Mutating an antibody Fv against a Bacillaceae PH domain-containing protein

The surface this antibody covered on its target, a PH domain-containing protein from Bacillaceae, consisted mostly of strands and neighbouring loops. Acidic and hydrophobic side chains lay under the heavy-chain CDR3, while two lysines and an arginine faced the light chain. All structures and outcomes here were computed rather than measured.

Target sequence: MQVTTQQIKQMLKEDEQLLATRRCSLLTYIFTFTPRPGVLAATTERLMFVGDYLIQPGELVETYDYTTIQKFRLKRGLFYPRFSLKVKGDQVQFKYLSDSQPQAFIELVNAQRKHVR

Starting Fv: VH: EVQLVESGGGVVQPGRSLRLSCAASGFIFGDFAMHWVRQAPGKGLEWVAVIWFNGNKKYYADSVKGRFTISRDNSKSTLYLQMNNLRAEDTAVYYCARPLHIVVTPHRAINTPLGYWGQGTLVTVSS VL: QSVLTQPPSVSAAPGQKVTISCSGSSSNIGSNDVSWYQQLPGTAPKLLIYDDSVRPSGIPDRFSGSKSGTSATLGITGLQTGDEADYYCGTGDDSSDTAVFGGGTKLTVL

Numbering is sequential along each chain, not an antibody scheme. At the start, heavy-chain residues 101 to 108 ran along target Glu59 to Glu62 and reached target Asp90. Light-chain Ser31, Asn32 and Asp94 gathered around target Lys88. Each trial was built on and compared with the baseline, the best design up to that point.

In trial 1, heavy-chain His101→Tyr and Ile102→Glu were a predicted setback for binding. The tyrosine kept the packing against target Val61 and added Gly58. The glutamate formed a salt bridge with target Arg36, but sat near target Glu59 and lost the backbone hydrogen bond to Val61. Repulsion and poorer backbone pairing may have outweighed the new bridge.

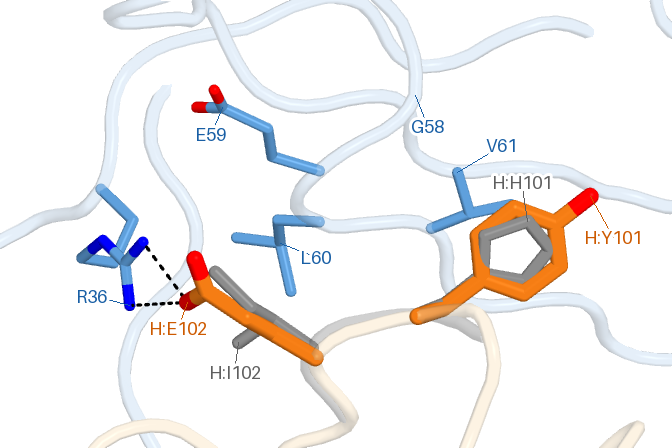
Heavy-chain His101→Tyr and Ile102→Glu near target Arg36, Glu59 and Val61, with old side chains gray, new ones orange and target residues blue. Only one of the repeated predictions is pictured each time, with dashes for its possible hydrogen bonds; some don't hold up in repeat predictions, and the text doesn't count them.

In trial 2, heavy-chain Val104→Gln with light-chain Asn32→Arg and Asp94→Ile made predicted binding weaker. The glutamine traded packing on target Thr28 for Leu26, Leu60 and Glu62. Target Lys88 lost both the asparagine's hydrogen bond and the aspartate's salt bridge, and gained a positive neighbour, a likely source of the cost.

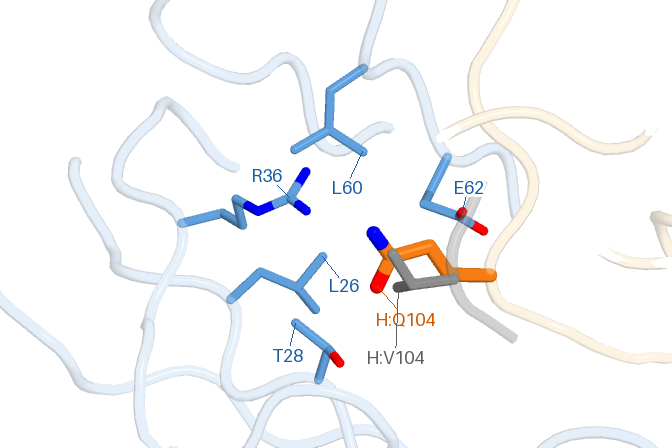
Heavy-chain Val104→Gln among target Leu26, Thr28, Leu60 and Glu62.

As a result of heavy-chain His107→Arg and light-chain Asp52→Asn in trial 3, modelled affinity decreased. The histidine had hydrogen-bonded to target Lys88 and Asp90, and the aspartate had paired with target Lys13. Neither replacement held a steady contact. The antibody also shifted, losing two backbone hydrogen bonds to target Glu62.

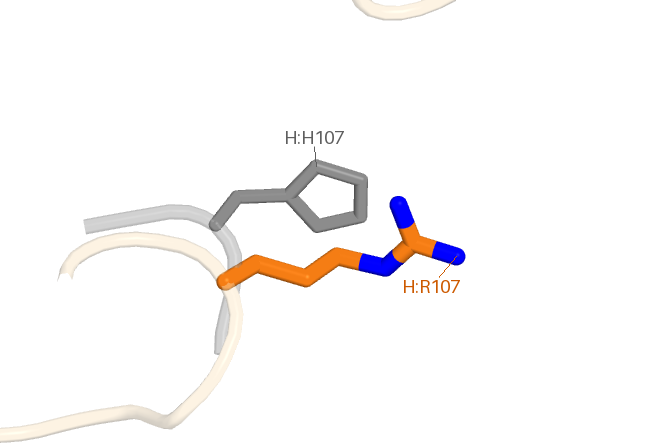
Heavy-chain His107→Arg, with the old binder laid onto the new pose.

Introduced together in trial 4, heavy-chain His107→Lys and Arg108→Leu with light-chain Asp51→Gln were a predicted improvement for binding. The leucine kept contact with target Glu62 and added Tyr64, whose ring suits a nonpolar neighbour. The glutamine replaced a salt bridge to target Arg46 with a hydrogen bond, and its backbone bonded to target Lys13. The lysine retained only some of the histidine's contacts, those being packing and a backbone bond to target Asp90. No mutation could be credited alone, and all three entered the baseline.

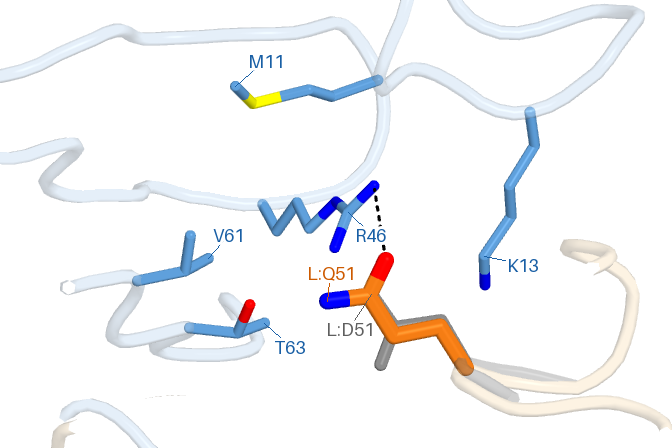
Light-chain Asp51→Gln beside target Lys13 and Arg46.

In trial 5, light-chain Ser53→Tyr and Asp94→Asn made computed binding much weaker. The tyrosine rested against target Lys13, which the serine had only grazed, but light-chain Gln51 lost its hydrogen bonds. The asparagine, similar in shape to aspartate but uncharged, gave up the salt bridge to target Lys88, suggesting that charge mattered there.

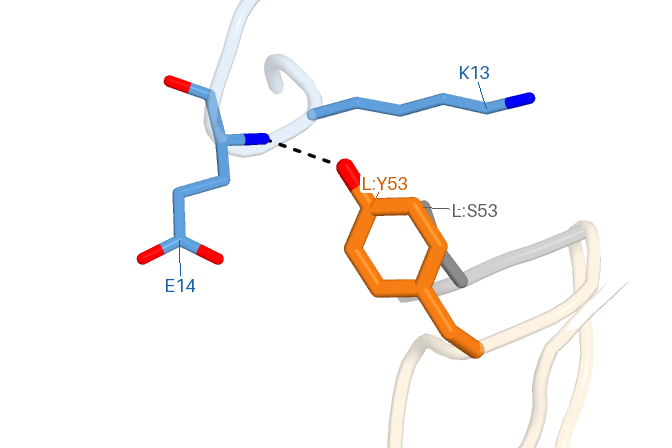
Light-chain Ser53→Tyr next to target Lys13 and Glu14.

With heavy-chain Lys107→Glu and light-chain Asp33→Ser and Asp52→Glu in trial 6, predicted affinity fell. The serine removed a like-charge pairing with target Asp65, and light-chain Glu52 kept the bridge to target Lys13, although light-chain Gln51 lost its backbone bond to that lysine. Heavy-chain Glu107 added packing on target Lys88 and stayed against Asp90. These contacts did not clearly explain the decline.

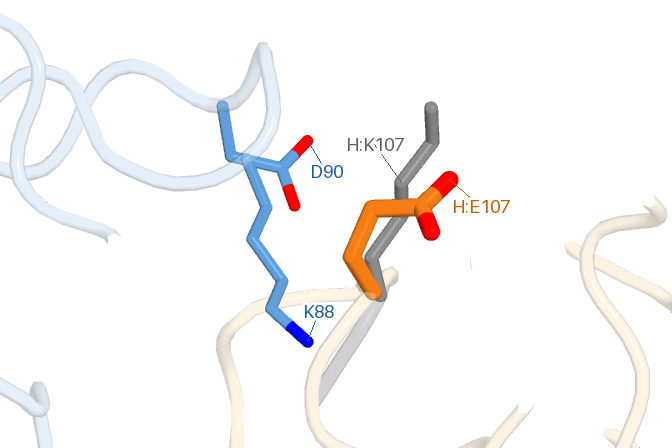
Heavy-chain Lys107→Glu beside target Lys88 and Asp90.

In trial 7, heavy-chain His101→Lys and light-chain Ser31→Asp were a large setback for modelled binding. The lysine stayed on target Val61 and bonded to the backbone of Gly58, but neighbouring heavy-chain Ile102 lost its backbone pairing with target Val61. The aspartate lost the serine's backbone bond to target Lys88 and formed no salt bridge in return. Opposite charges also need suitable geometry to pair.

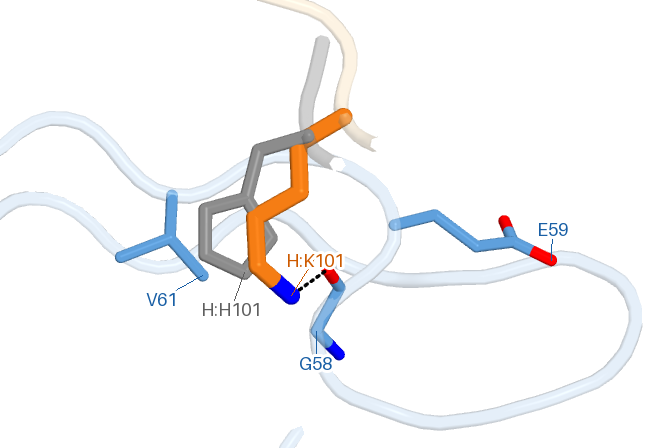
Heavy-chain His101→Lys near target Gly58, Glu59 and Val61.

In trial 8, heavy-chain Leu100→Phe and Ile102→Phe left predicted binding about the same. Heavy-chain position 100 only skimmed the target with either residue. Heavy-chain Phe102 reproduced the isoleucine's backbone bonds and its packing on target Glu59 and Leu60, so a larger hydrophobic group seemed tolerated. Neither mutation was kept.

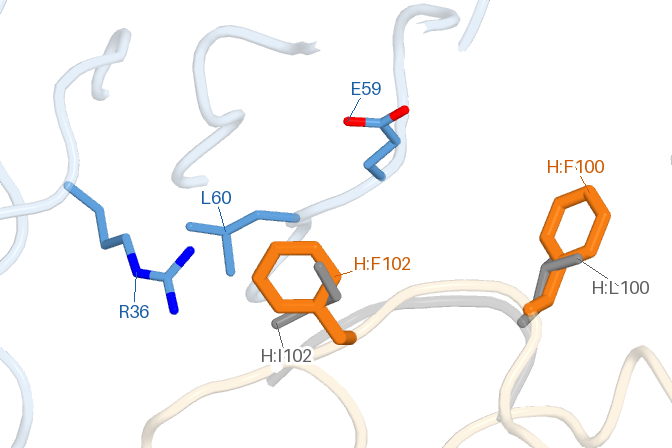
Heavy-chain Leu100→Phe and Ile102→Phe with target Arg36, Glu59 and Leu60.

As a result of heavy-chain Ile102→Glu and Leu108→Phe in trial 9, computed affinity decreased. The glutamate again bridged to target Arg36 while sitting close to Glu59, and heavy-chain Asp31 lost its own bridge to that arginine, so one pairing merely replaced another. The phenylalanine kept target Tyr64 and exchanged Glu62 for Val87, while heavy-chain Lys107 lost its backbone bond to target Asp90.

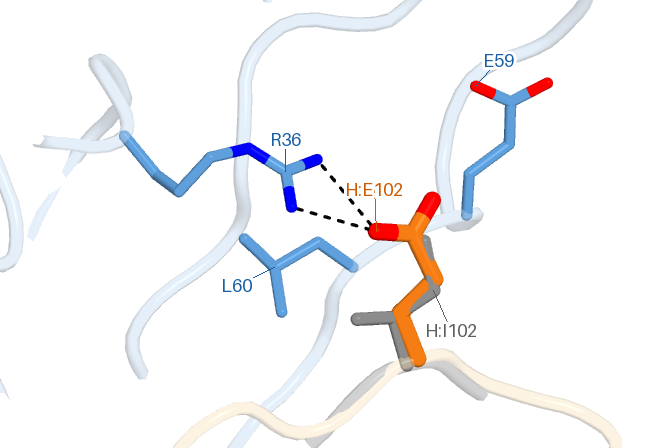
Heavy-chain Ile102→Glu beside target Arg36, Glu59 and Leu60.

In trial 10, heavy-chain Phe53→Trp and light-chain Asp94→Arg were a predicted setback for binding. The phenylalanine had only brushed target Phe33, and the tryptophan found no lasting contact. The arginine still lay against target Lys88 but could not form the aspartate's salt bridge, which seemed the likelier cost.

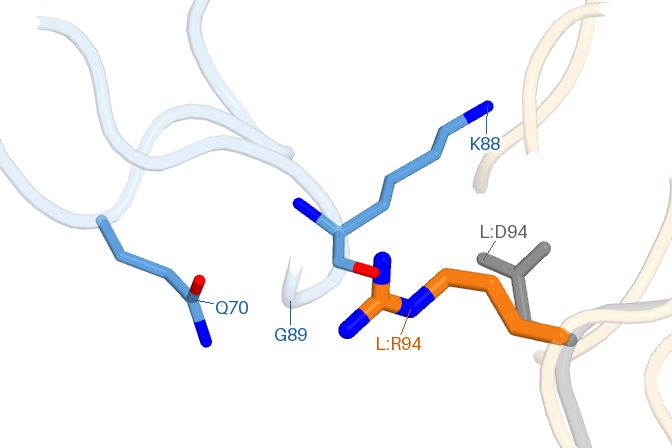
Light-chain Asp94→Arg near target Gln70, Lys88 and Gly89.

In trial 11, heavy-chain Asp31→Glu and Pro106→Glu weakened modelled binding. The longer acid at heavy-chain position 31 preserved the bridge to target Arg36. Heavy-chain Glu106 lost the proline's packing on target Tyr29 and made a backbone bond to target Asp90 as heavy-chain Lys107 lost its own. It also brought negative charge close to that aspartate, and removing proline may have loosened the loop.

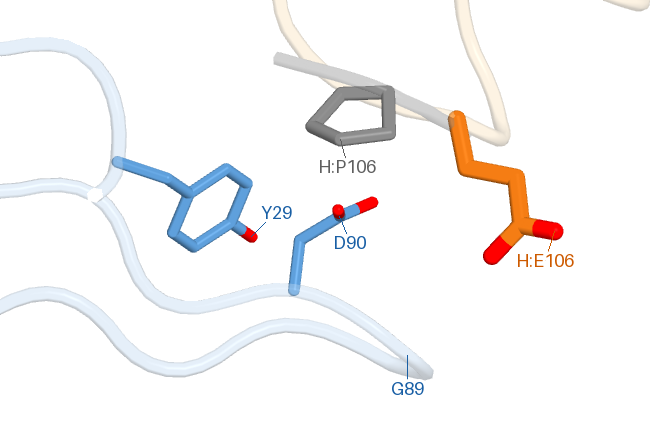
Heavy-chain Pro106→Glu with target Tyr29, Gly89 and Asp90.

With heavy-chain His101→Phe and Lys107→His in trial 12, predicted affinity increased. The phenylalanine kept the contact with target Val61, offering it a more hydrophobic ring. The restored histidine kept the backbone bond to target Asp90, added a side-chain hydrogen bond to it, and nestled against target Val87 and Lys88. Either could have contributed, and both joined the baseline.

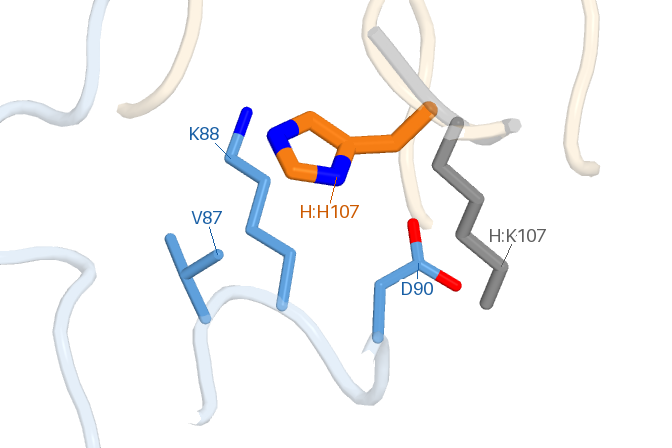
Heavy-chain Lys107→His beside target Val87, Lys88 and Asp90.

Introduced in trial 13, heavy-chain Thr105→Ser with light-chain Asp52→Lys and Ser53→Asp was a major setback for predicted binding. The new serine kept the hydrogen bonds to target Glu62 but, lacking threonine's methyl group, lost the packing on target Asp90 and Val92. Light-chain Asp53 took over the bridge to target Lys13, while light-chain Lys52 put a like charge beside it. Lost packing and repulsion were both plausible costs.

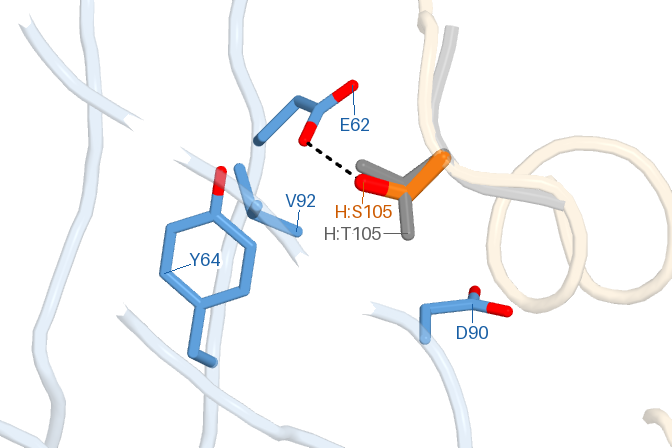
Heavy-chain Thr105→Ser among target Glu62, Tyr64, Asp90 and Val92.

In trial 14, heavy-chain Leu108→His with light-chain Asn32→Tyr and Gln51→Asp made computed binding far weaker. The histidine added a hydrogen bond to the backbone of target Thr63, and the tyrosine kept one to target Lys88. The aspartate regained the bridge to target Arg46 but lost the backbone bond to Lys13. Some packing disappeared elsewhere, including heavy-chain Thr105 on target Val92, though the contacts did not account well for so large a drop.

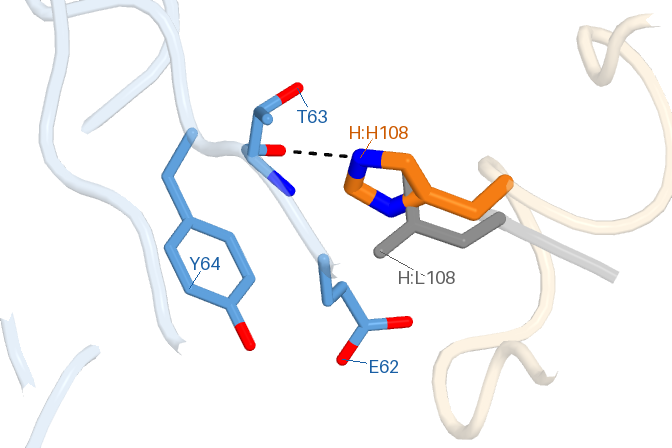
Heavy-chain Leu108→His along target Glu62, Thr63 and Tyr64.

As a result of heavy-chain Val103→Met and Pro106→Glu with light-chain Asp94→Lys in trial 15, modelled affinity dropped sharply. The methionine hardly reached target Glu62, where the valine had packed, and the glutamate lost the proline's contact with target Asp90. Target Lys88 lost its salt bridge and its hydrogen bond from light-chain Asn32, consistent with the charge reversal disrupting that site.

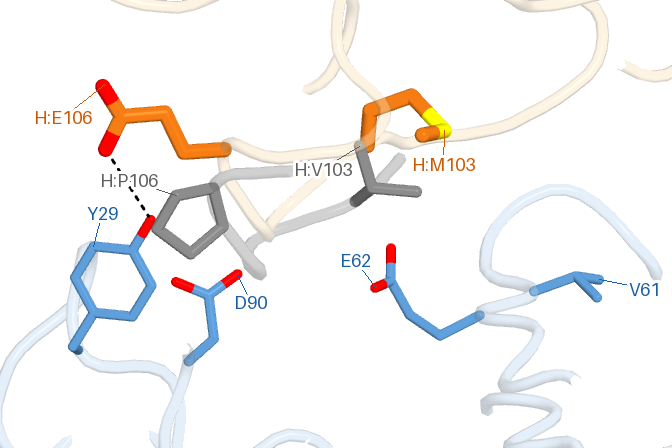
Heavy-chain Val103→Met and Pro106→Glu with target Tyr29, Glu62 and Asp90.

In trial 16, heavy-chain Asp31→Met with light-chain Ser31→Leu and Ser53→Asn was a setback for predicted binding. The leucine preserved the backbone bond to target Lys88, and the asparagine remained marginal to target Lys13. The methionine could not sustain the salt bridge to target Arg36, and light-chain Asp52 lost its bridge to target Lys13. Those missing charge pairs probably contributed.

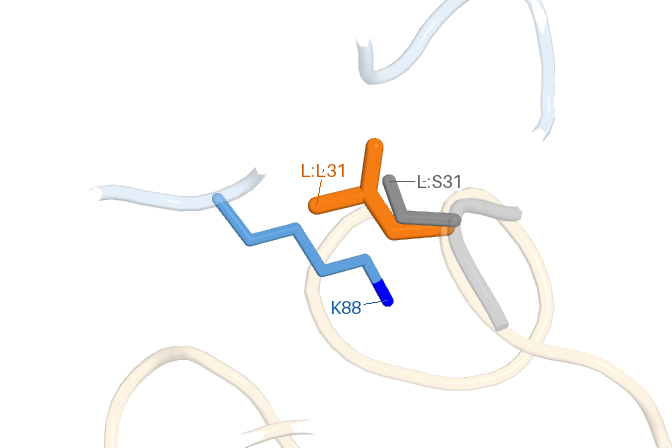
Light-chain Ser31→Leu next to target Lys88.

In trial 17, heavy-chain Val103→Leu and Thr105→Ala made modelled binding much weaker. The leucine lay against target Glu62 as the valine had. The alanine kept its backbone bond to that glutamate but lost the hydroxyl's hydrogen bond and the packing on target Val92. Alongside the serine result, this suggested that threonine's hydroxyl and methyl were both useful, although neither substitution was tested alone.

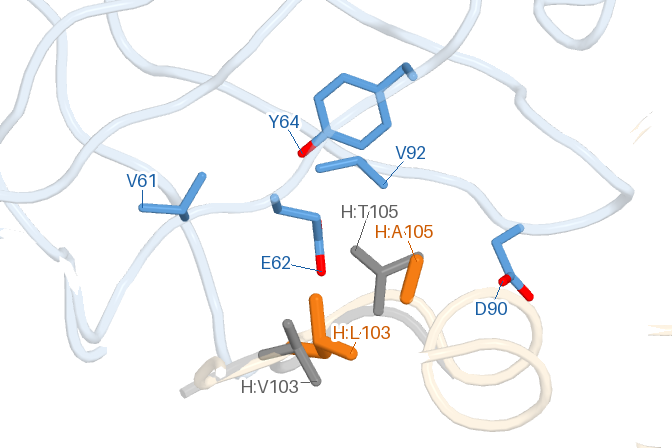
Heavy-chain Val103→Leu and Thr105→Ala near target Glu62, Asp90 and Val92.

The best design overall came from trial 12 and was predicted to bind better than the start. It carried heavy-chain His101→Phe and Arg108→Leu and light-chain Asp51→Gln, with heavy-chain position 107 back at its original histidine.

Final Fv: VH: EVQLVESGGGVVQPGRSLRLSCAASGFIFGDFAMHWVRQAPGKGLEWVAVIWFNGNKKYYADSVKGRFTISRDNSKSTLYLQMNNLRAEDTAVYYCARPLFIVVTPHLAINTPLGYWGQGTLVTVSS VL: QSVLTQPPSVSAAPGQKVTISCSGSSSNIGSNDVSWYQQLPGTAPKLLIYQDSVRPSGIPDRFSGSKSGTSATLGITGLQTGDEADYYCGTGDDSSDTAVFGGGTKLTVL

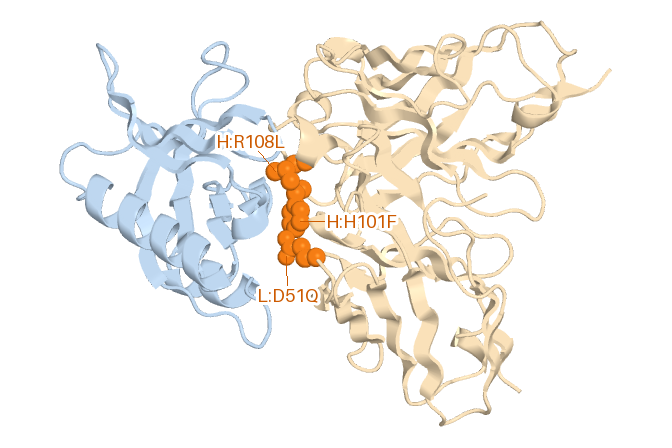
The final complex, with the target pale blue, the binder pale orange and side chains that differ from the start as orange spheres.

For this target, the predictions favored a heavy-chain CDR3 that combined backbone hydrogen bonds with mostly uncharged side chains. On the heavy chain, that meant Phe101 against target Val61, a hydrophobic residue at 102 against target Glu59 and Leu60, compact valines at 103 and 104, proline at 106 and leucine at 108. Heavy-chain Thr105 supplied a hydroxyl for target Glu62 and packing for Val92, while heavy-chain His107 hydrogen-bonded to target Asp90.

Around that loop, the predictions favored acidic or polar partners for the target's basic residues: light-chain Asp94 and Asn32 for target Lys88, light-chain Asp52 for target Lys13, light-chain Gln51 for target Arg46, and heavy-chain Asp31 for target Arg36. They disfavored acids at heavy-chain 102 and 106, positive light-chain residues beside the target's lysines, trimming heavy-chain Thr105, and every tested replacement of light-chain Asp94. Because mutations always came in groups, these preferences were inferred, most convincingly where several trials agreed.